Designing a nanobody against eukaryotic translation initiation factor 4C

Target, eukaryotic translation initiation factor 4C from Bilateria (possibly one domain of it): MPKNKGKGGKNRRRGKNENESEKRELVFKEDGQEYAQVIKMLGNGRLEAMCFDGTKRLCHIRGKLRKKVWINTSDIILVGLRDYQDNKADVILKYNADEARSLKAYGELPEHDETVTLGDED

Starting nanobody: QVQLVETGGGSVQAGDSLTLSCAASERISNLVSIGWYRQVPGKEREPVAALYLKGGVTNYADSVEGRFTISRDNAKNTMYLRMSSLKPEDTAVYYCAANVQVELFITETYWGQGTQVTVSS

The two are predicted to dock like this:
Amino acid sequence: MPKNKGKGGKNRRRGKNENESEKRELVFKEDGQEYAQVIKMLGNGRLEAMCFDGTKRLCHIRGKLRKKVWINTSDIILVGLRDYQDNKADVILKYNADEARSLKAYGELPEHDETVTLGDED
Amino acid sequence: QVQLVETGGGSVQAGDSLTLSCAASERISNLVSIGWYRQVPGKEREPVAALYLKGGVTNYADSVEGRFTISRDNAKNTMYLRMSSLKPEDTAVYYCAANVQVELFITETYWGQGTQVTVSS
Repeated sequence: MPKNKGKGGKNRRRGKNENESEKRELVFKEDGQEYAQVIKMLGNGRLEAMCFDGTKRLCHIRGKLRKKVWINTSDIILVGLRDYQDNKADVILKYNADEARSLKAYGELPEHDETVTLGDED
Repeated sequence: QVQLVETGGGSVQAGDSLTLSCAASERISNLVSIGWYRQVPGKEREPVAALYLKGGVTNYADSVEGRFTISRDNAKNTMYLRMSSLKPEDTAVYYCAANVQVELFITETYWGQGTQVTVSS
């Protein structure tokens, strides 16, 4: 799997580098986890996400993650599902753009957006 | 490539007001949100304020709510952080950020270089 799908293009000095963020291990979902797209932020460490199993869930952002990253609408996240509260989940991590591109390349993300459009409502 | 350039940082006294500006080098299409972060030496960078363009919702860190106001001049591709009633604990490097949806499911964040704000007691 190419990690740098245009690495030659983004500045030919690429042998250089950037590299560290692109070299971080991509985390795939495991049993009891699901990929999701953030629909809206709710405050108090909570957000609403459309999980790619088709279920919209209220998600809790773990304290350490909440203090380190700003999760935005439209971000792709990994959530842990709960046994007895199917409408709820816990945010495990947020994918950066390169990681989301990799997930798309692996076929892990849906082909179309049924709940979120690019930019505004148009 | 879009660049964000911050201005307005500096040294002030407790109780003063200061306005930070963040200008984009060009018009940003598909902007999802804008925000300000800060980093105090020895601490993790923390979110300060966000403006989500869909719906115009704003969000502030508890420590600054009521004192800071995020705003945007859409025509000039410039966002602002108006800081009033500044306290020494507001001393930090302040970063602006713009989040842009560049592809389906892909959001990129553009960061400013950071500007120092120092508040003396």

The site spans a target loop around W70, N72 and T73, strand residues including Q37, M41, S74 and I76, and a helix carrying A97, A100, R101 and K104. The starting binder meets W70 with its framework and CDR2, hydrogen-bonds to N72 from CDR1 and CDR3, and lays CDR3 along the helix.

Every structure here is modelled, and each effect on binding comes from a computed interface score rather than an experiment. Numbering is sequential along each chain, not by an antibody scheme. Swaps are always in the binder, and each variant is built on and compared with the running best.

What does N99I/L104F do to the starting design?

Prediction: It binds worse. In CDR3, N99 donates or accepts a hydrogen bond at target N72, while L104 lies against target H112 and D113 and bonds through its backbone to target K104. Isoleucine cannot replace the side-chain bond, and phenylalanine adds bulk. The variant cannot be placed reliably, so either explanation is conjecture.

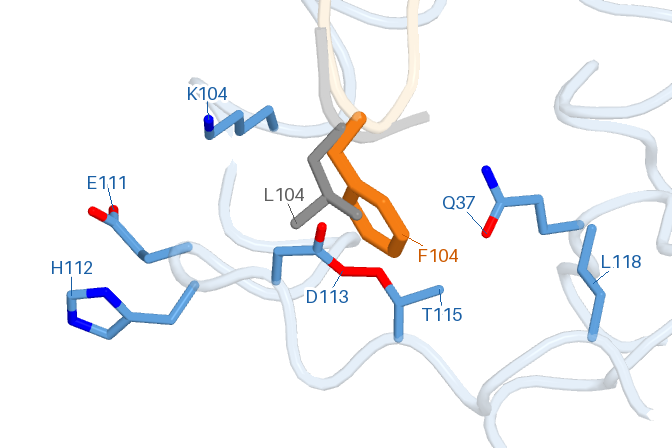
L104F near target K104, H112 and D113, with the old side chain gray, the new one orange and target residues blue. Here and below, any dashes link polar atoms that lie close in one sampled model; the text goes by what most predictions agree on, which may be fewer bonds.

How does L104D/I106W fare?

Prediction: It is expected to be a weaker binder. Aspartate puts a negative charge where leucine touched target D113, and tryptophan is much larger than the CDR3 isoleucine resting on target A97, A100, R101 and K104. Repulsion and crowding are both plausible, but there is no dependable model of the complex to check.

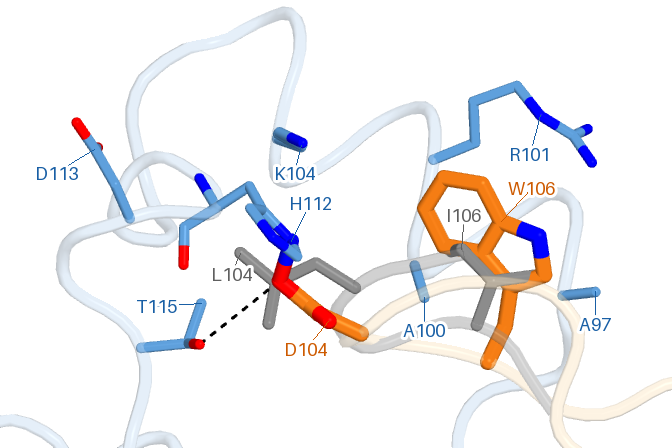
L104D/I106W with target A97, A100, R101, K104, H112 and D113.

What follows from Y52Q/K54S in CDR2?

Prediction: The variant binds far better and becomes the running best. Y52 touched target M41 and hydrogen-bonded to W70. Q52 keeps the M41 contact and bonds instead to target N72 and to both the side chain and backbone of T73. Binder Y37 also gains a bond to the W70 backbone. A flexible amide that both donates and accepts hydrogen bonds seems well suited to this polar loop. Position 54 has no lasting contact in either form, though its share of the gain is not isolated.

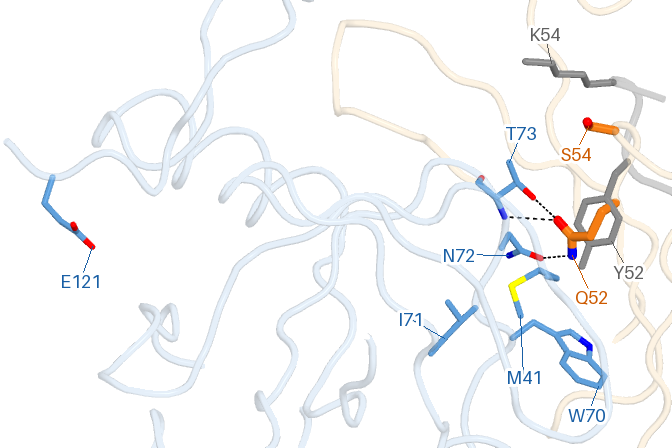
Y52Q/K54S with target M41, W70, I71, N72 and T73.

What is the effect of V32I/S33N in CDR1?

Prediction: It is strongly damaging. I32 touches target T73 and S74 just as valine did, but N33 lacks serine's hydrogen bond to target N72. Binder Y37 and A49 lose their bonds to W70, while D62 gains a salt bridge to target R66. The larger side chains may shift the binder on the loop.

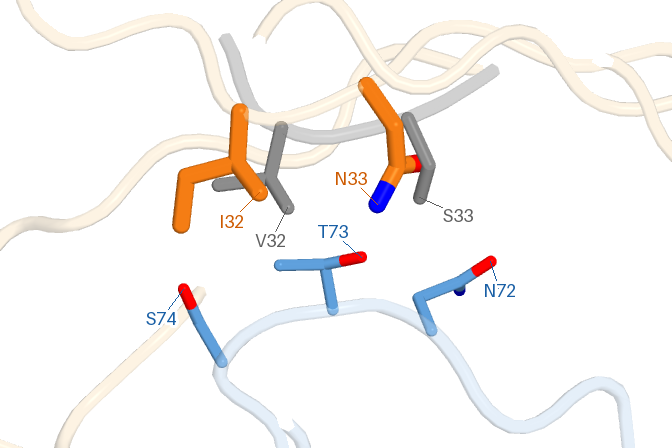
V32I/S33N beside target N72, T73 and S74.

How does Q52G/T107S compare?

Prediction: It is a much weaker binder. Glycine gives up everything Q52 did at target M41, N72 and T73, and the framework loses some of its hold on K68, V69 and W70. In CDR3, S107 gains a hydrogen bond to target S74, which threonine only grazed. That probably cannot make up for the missing glutamine.

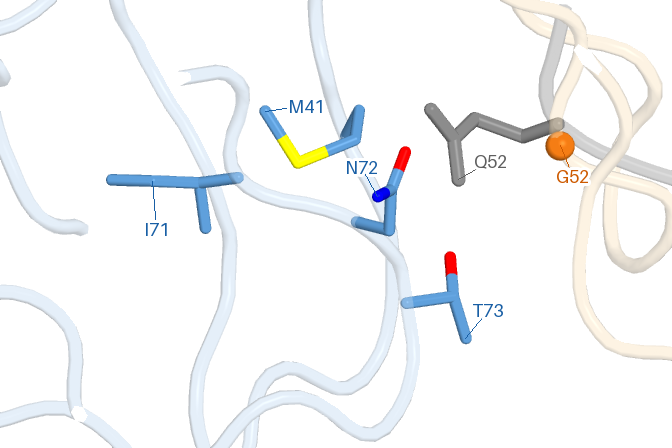
Q52G with target M41, I71, N72 and T73.

What happens with S33G/L104P?

Prediction: The variant is inferior by the score. G33 no longer reaches target N72. P104 retains the backbone bond to target K104 and the contact with H112, but leaves D113, while binder F105 trades target L109 for D113. Losing the serine hydroxyl is a likely cost, although proline's constraint on the backbone may also matter.

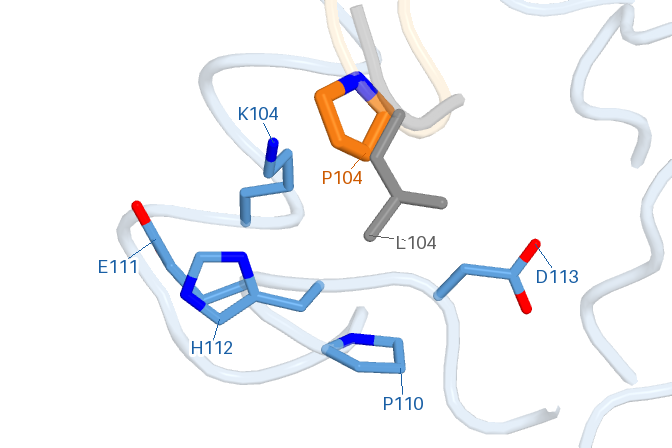
L104P with target K104, P110, H112 and D113.

Where does I28T/N99S leave the design?

Prediction: It is expected to be a stronger binder, and both swaps are carried forward. In the running best, N99 only brushes target N72, whereas S99 hydrogen-bonds to it. Binder Q101 also gains a bond to target S74. A short hydroxyl side chain may fit beside N72 better than an amide. CDR1 position 28 makes no stable contact before or after, so any contribution from it is unexplained.

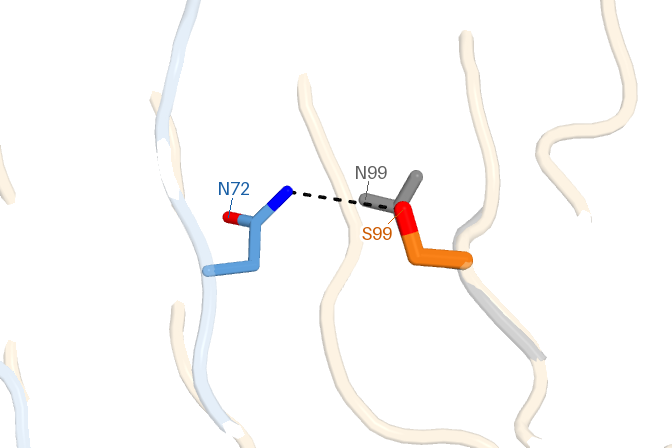
N99S beside target N72.

What comes of L104P/T107I?

Prediction: The pair is very damaging. L104 had its contacts with target K104, H112 and D113, and T107 sat at the edge of target S74, D75 and A97. Proline restricts the loop, and isoleucine removes a hydroxyl near polar residues. No trustworthy pose emerges to show which matters.

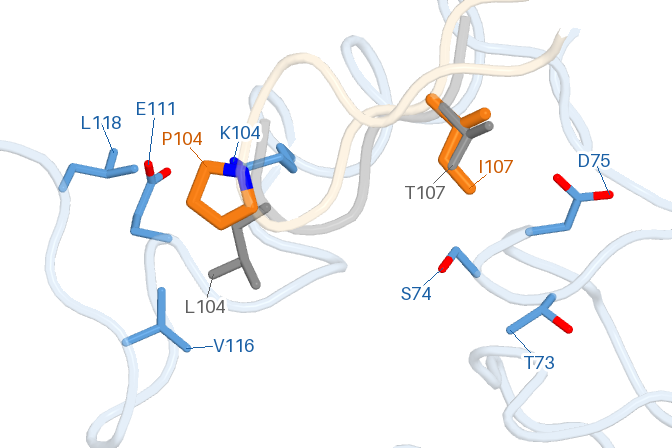
L104P/T107I laid onto the earlier design's pose, with target T73, S74, D75 and K104.

How does V32Q/I106F perform?

Prediction: It binds far worse. Q32 gains a hydrogen bond to target S74 but leaves T73. F106 still meets target A100, R101 and K104 but loses A97. Binder S99 loses its bond to N72, and F105 its contact with Q37. The ring may fit the helix poorly and displace CDR3, so a new hydrogen bond need not mean a better interface.

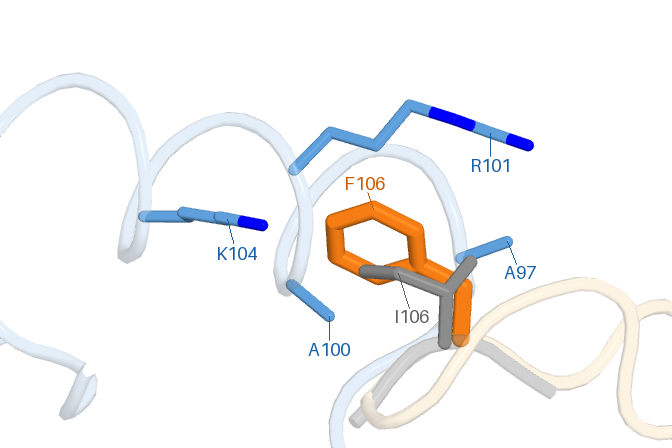
I106F against target A97, A100, R101 and K104.

What does N59W/I106N do?

Prediction: It is far inferior by the score. CDR2 residue N59 lay against target W70, where a second tryptophan might crowd the interface. N106 puts a polar amide where isoleucine covered the helix alanines, a poor chemical match. Both reasons are inferences, since the model settles on no convincing arrangement.

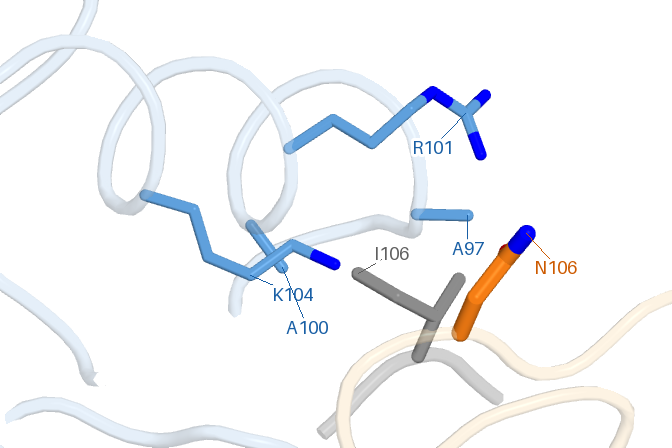
I106N with target A97, A100, R101 and K104.

What about I106F/T109S?

Prediction: The variant is expected to bind much more weakly. Of isoleucine's helix contacts, F106 keeps only target K104, and binder E108 also leaves A97. The backbone bond from binder L104 moves from target K104 to Q37. Binder position 109 stays clear of the target in both forms, which makes the phenylalanine the likelier cause.

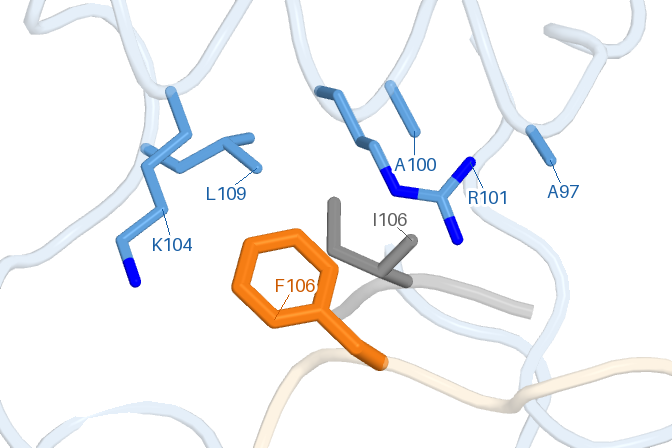
I106F with target A97, A100, R101, K104 and L109.

How does F105I/I106V in CDR3 compare?

Prediction: It is tolerated, scoring about the same, and the running best stays. F105 touched target Q37, F52, I76 and P110, while I105 meets I76, K104 and L109. V106 covers less of the helix but retains A97 and R101, and binder E103 gains a salt bridge to target K104. Smaller hydrophobic side chains apparently can settle here, at least together.

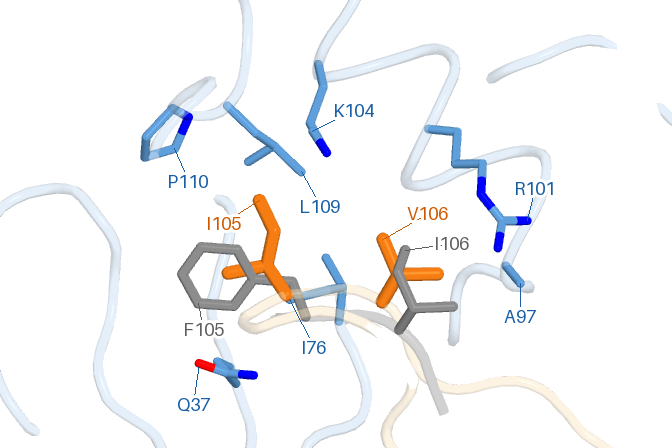
F105I/I106V with target Q37, I76, A97, R101, L109 and P110.

What is the result of Q52Y/V57I?

Prediction: It is a far weaker binder. Tyrosine touches target M41 and N72 and bonds to the I71 backbone, but lacks glutamine's bonds to N72 and T73. CDR2 position 57 only skims M41 with either side chain. Since S54 remains in place, this supports the inference that Q52 drove the earlier gain.

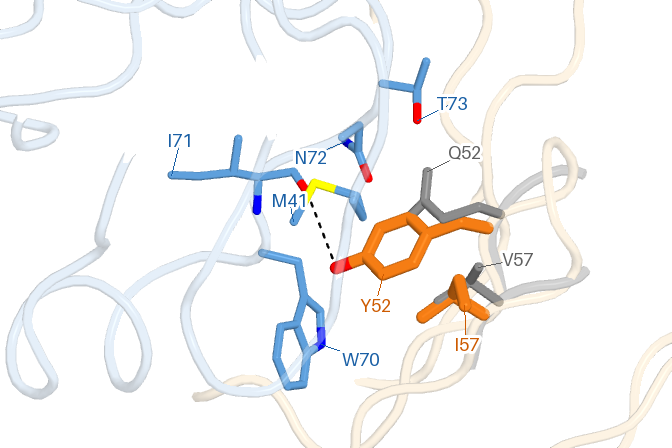
Q52Y/V57I with target M41, W70, I71, N72 and T73.

How does N59G/L104K fare?

Prediction: It is advantageous and becomes the running best. G59 largely withdraws from target W70. Binder K104 keeps the H112 contact, leaves D113 and moves its backbone bond from target K104 to Q37. Binder E103 now forms a salt bridge with target K104, and T107 bonds to S74 as Q101's bond there lapses. Lysine may suit the acidic stretch around target E111 and D113, but no salt bridge from it appears. The Q37 bond also occurs in variants that bring no gain, so the contacts do not fully explain this result.

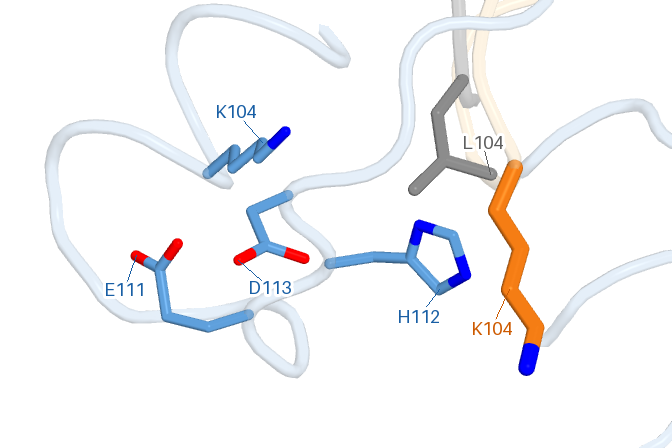
L104K with target K104, E111, H112 and D113.

What does Q52L/S99A change?

Prediction: Binding is much worse. Leucine still touches target M41 and N72 but cannot make glutamine's hydrogen bonds, and alanine loses serine's bond to N72. Binder A49 also loses its backbone bond to W70. With the sizes roughly preserved, the result suggests that this loop needs polar partners.

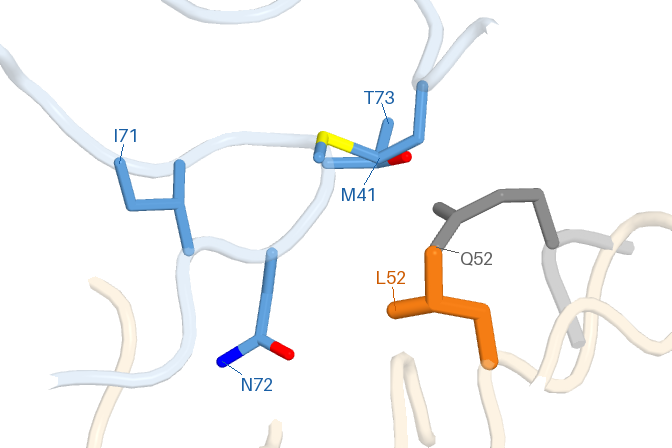
Q52L with target M41, I71, N72 and T73.

What is the outcome of S99N/I106F?

Prediction: The variant is markedly inferior by the score. N99 makes only slight contact with target N72, losing serine's hydrogen bond. F106 meets target A100, R101 and K104 but again misses A97, as does binder E108. Both changes echo earlier variants, and their costs cannot be separated.

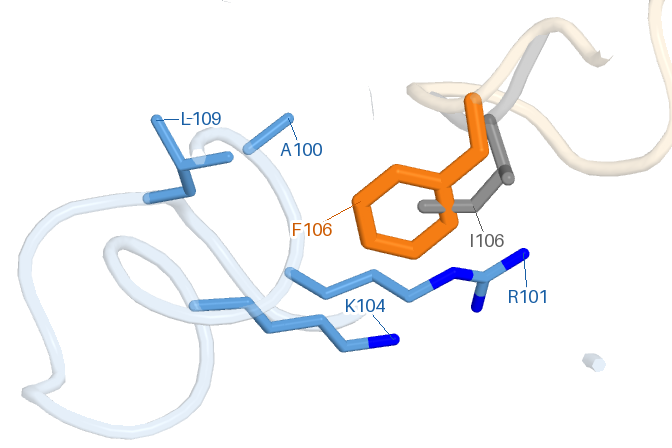
I106F with target A100, R101, K104 and L109, the old binder laid onto the new pose.

The best design overall is the N59G/L104K variant, which carries I28T/Y52Q/K54S/N59G/N99S/L104K relative to the start. It is predicted to bind far better than the starting nanobody, with a confidently modelled interface.

Final sequence: QVQLVETGGGSVQAGDSLTLSCAASERTSNLVSIGWYRQVPGKEREPVAALQLSGGVTGYADSVEGRFTISRDNAKNTMYLRMSSLKPEDTAVYYCAASVQVEKFITETYWGQGTQVTVSS

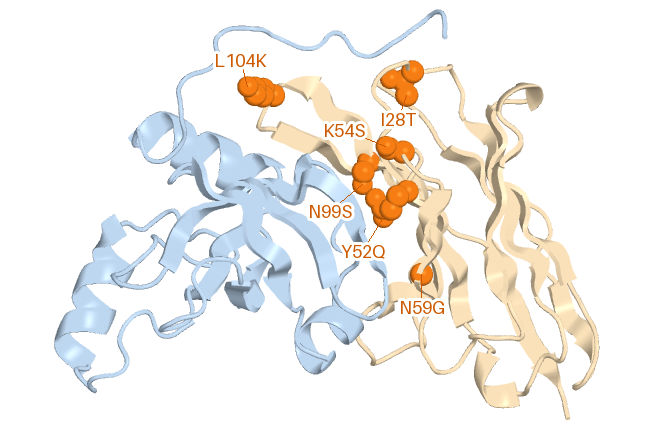
The whole final complex, with the target pale blue, the binder pale orange and side chains that differ from the start as orange spheres.

The predictions favor precise polar partners for target N72 and T73: glutamine at binder position 52 and small serines at 33 and 99. Beside them, binder Y37, P47, A49 and A50 hold target W70, though these positions were never varied. In CDR3, the predictions favor a hydrophobic residue at 105 toward target I76 and a compact, branched one at 106 that reaches A97, with the unvaried E103 and E108 pairing with target K104 and R101. Lysine at binder 104 is favored in combination with G59.

They disfavor glycine, leucine or tyrosine at binder 52, losing the hydroxyl at 33 or 99, aromatic rings or asparagine at 106, and phenylalanine, aspartate or proline at 104. Because every variant pairs two swaps, the preferences that recur with different partners, at 52 and 106, are the best supported.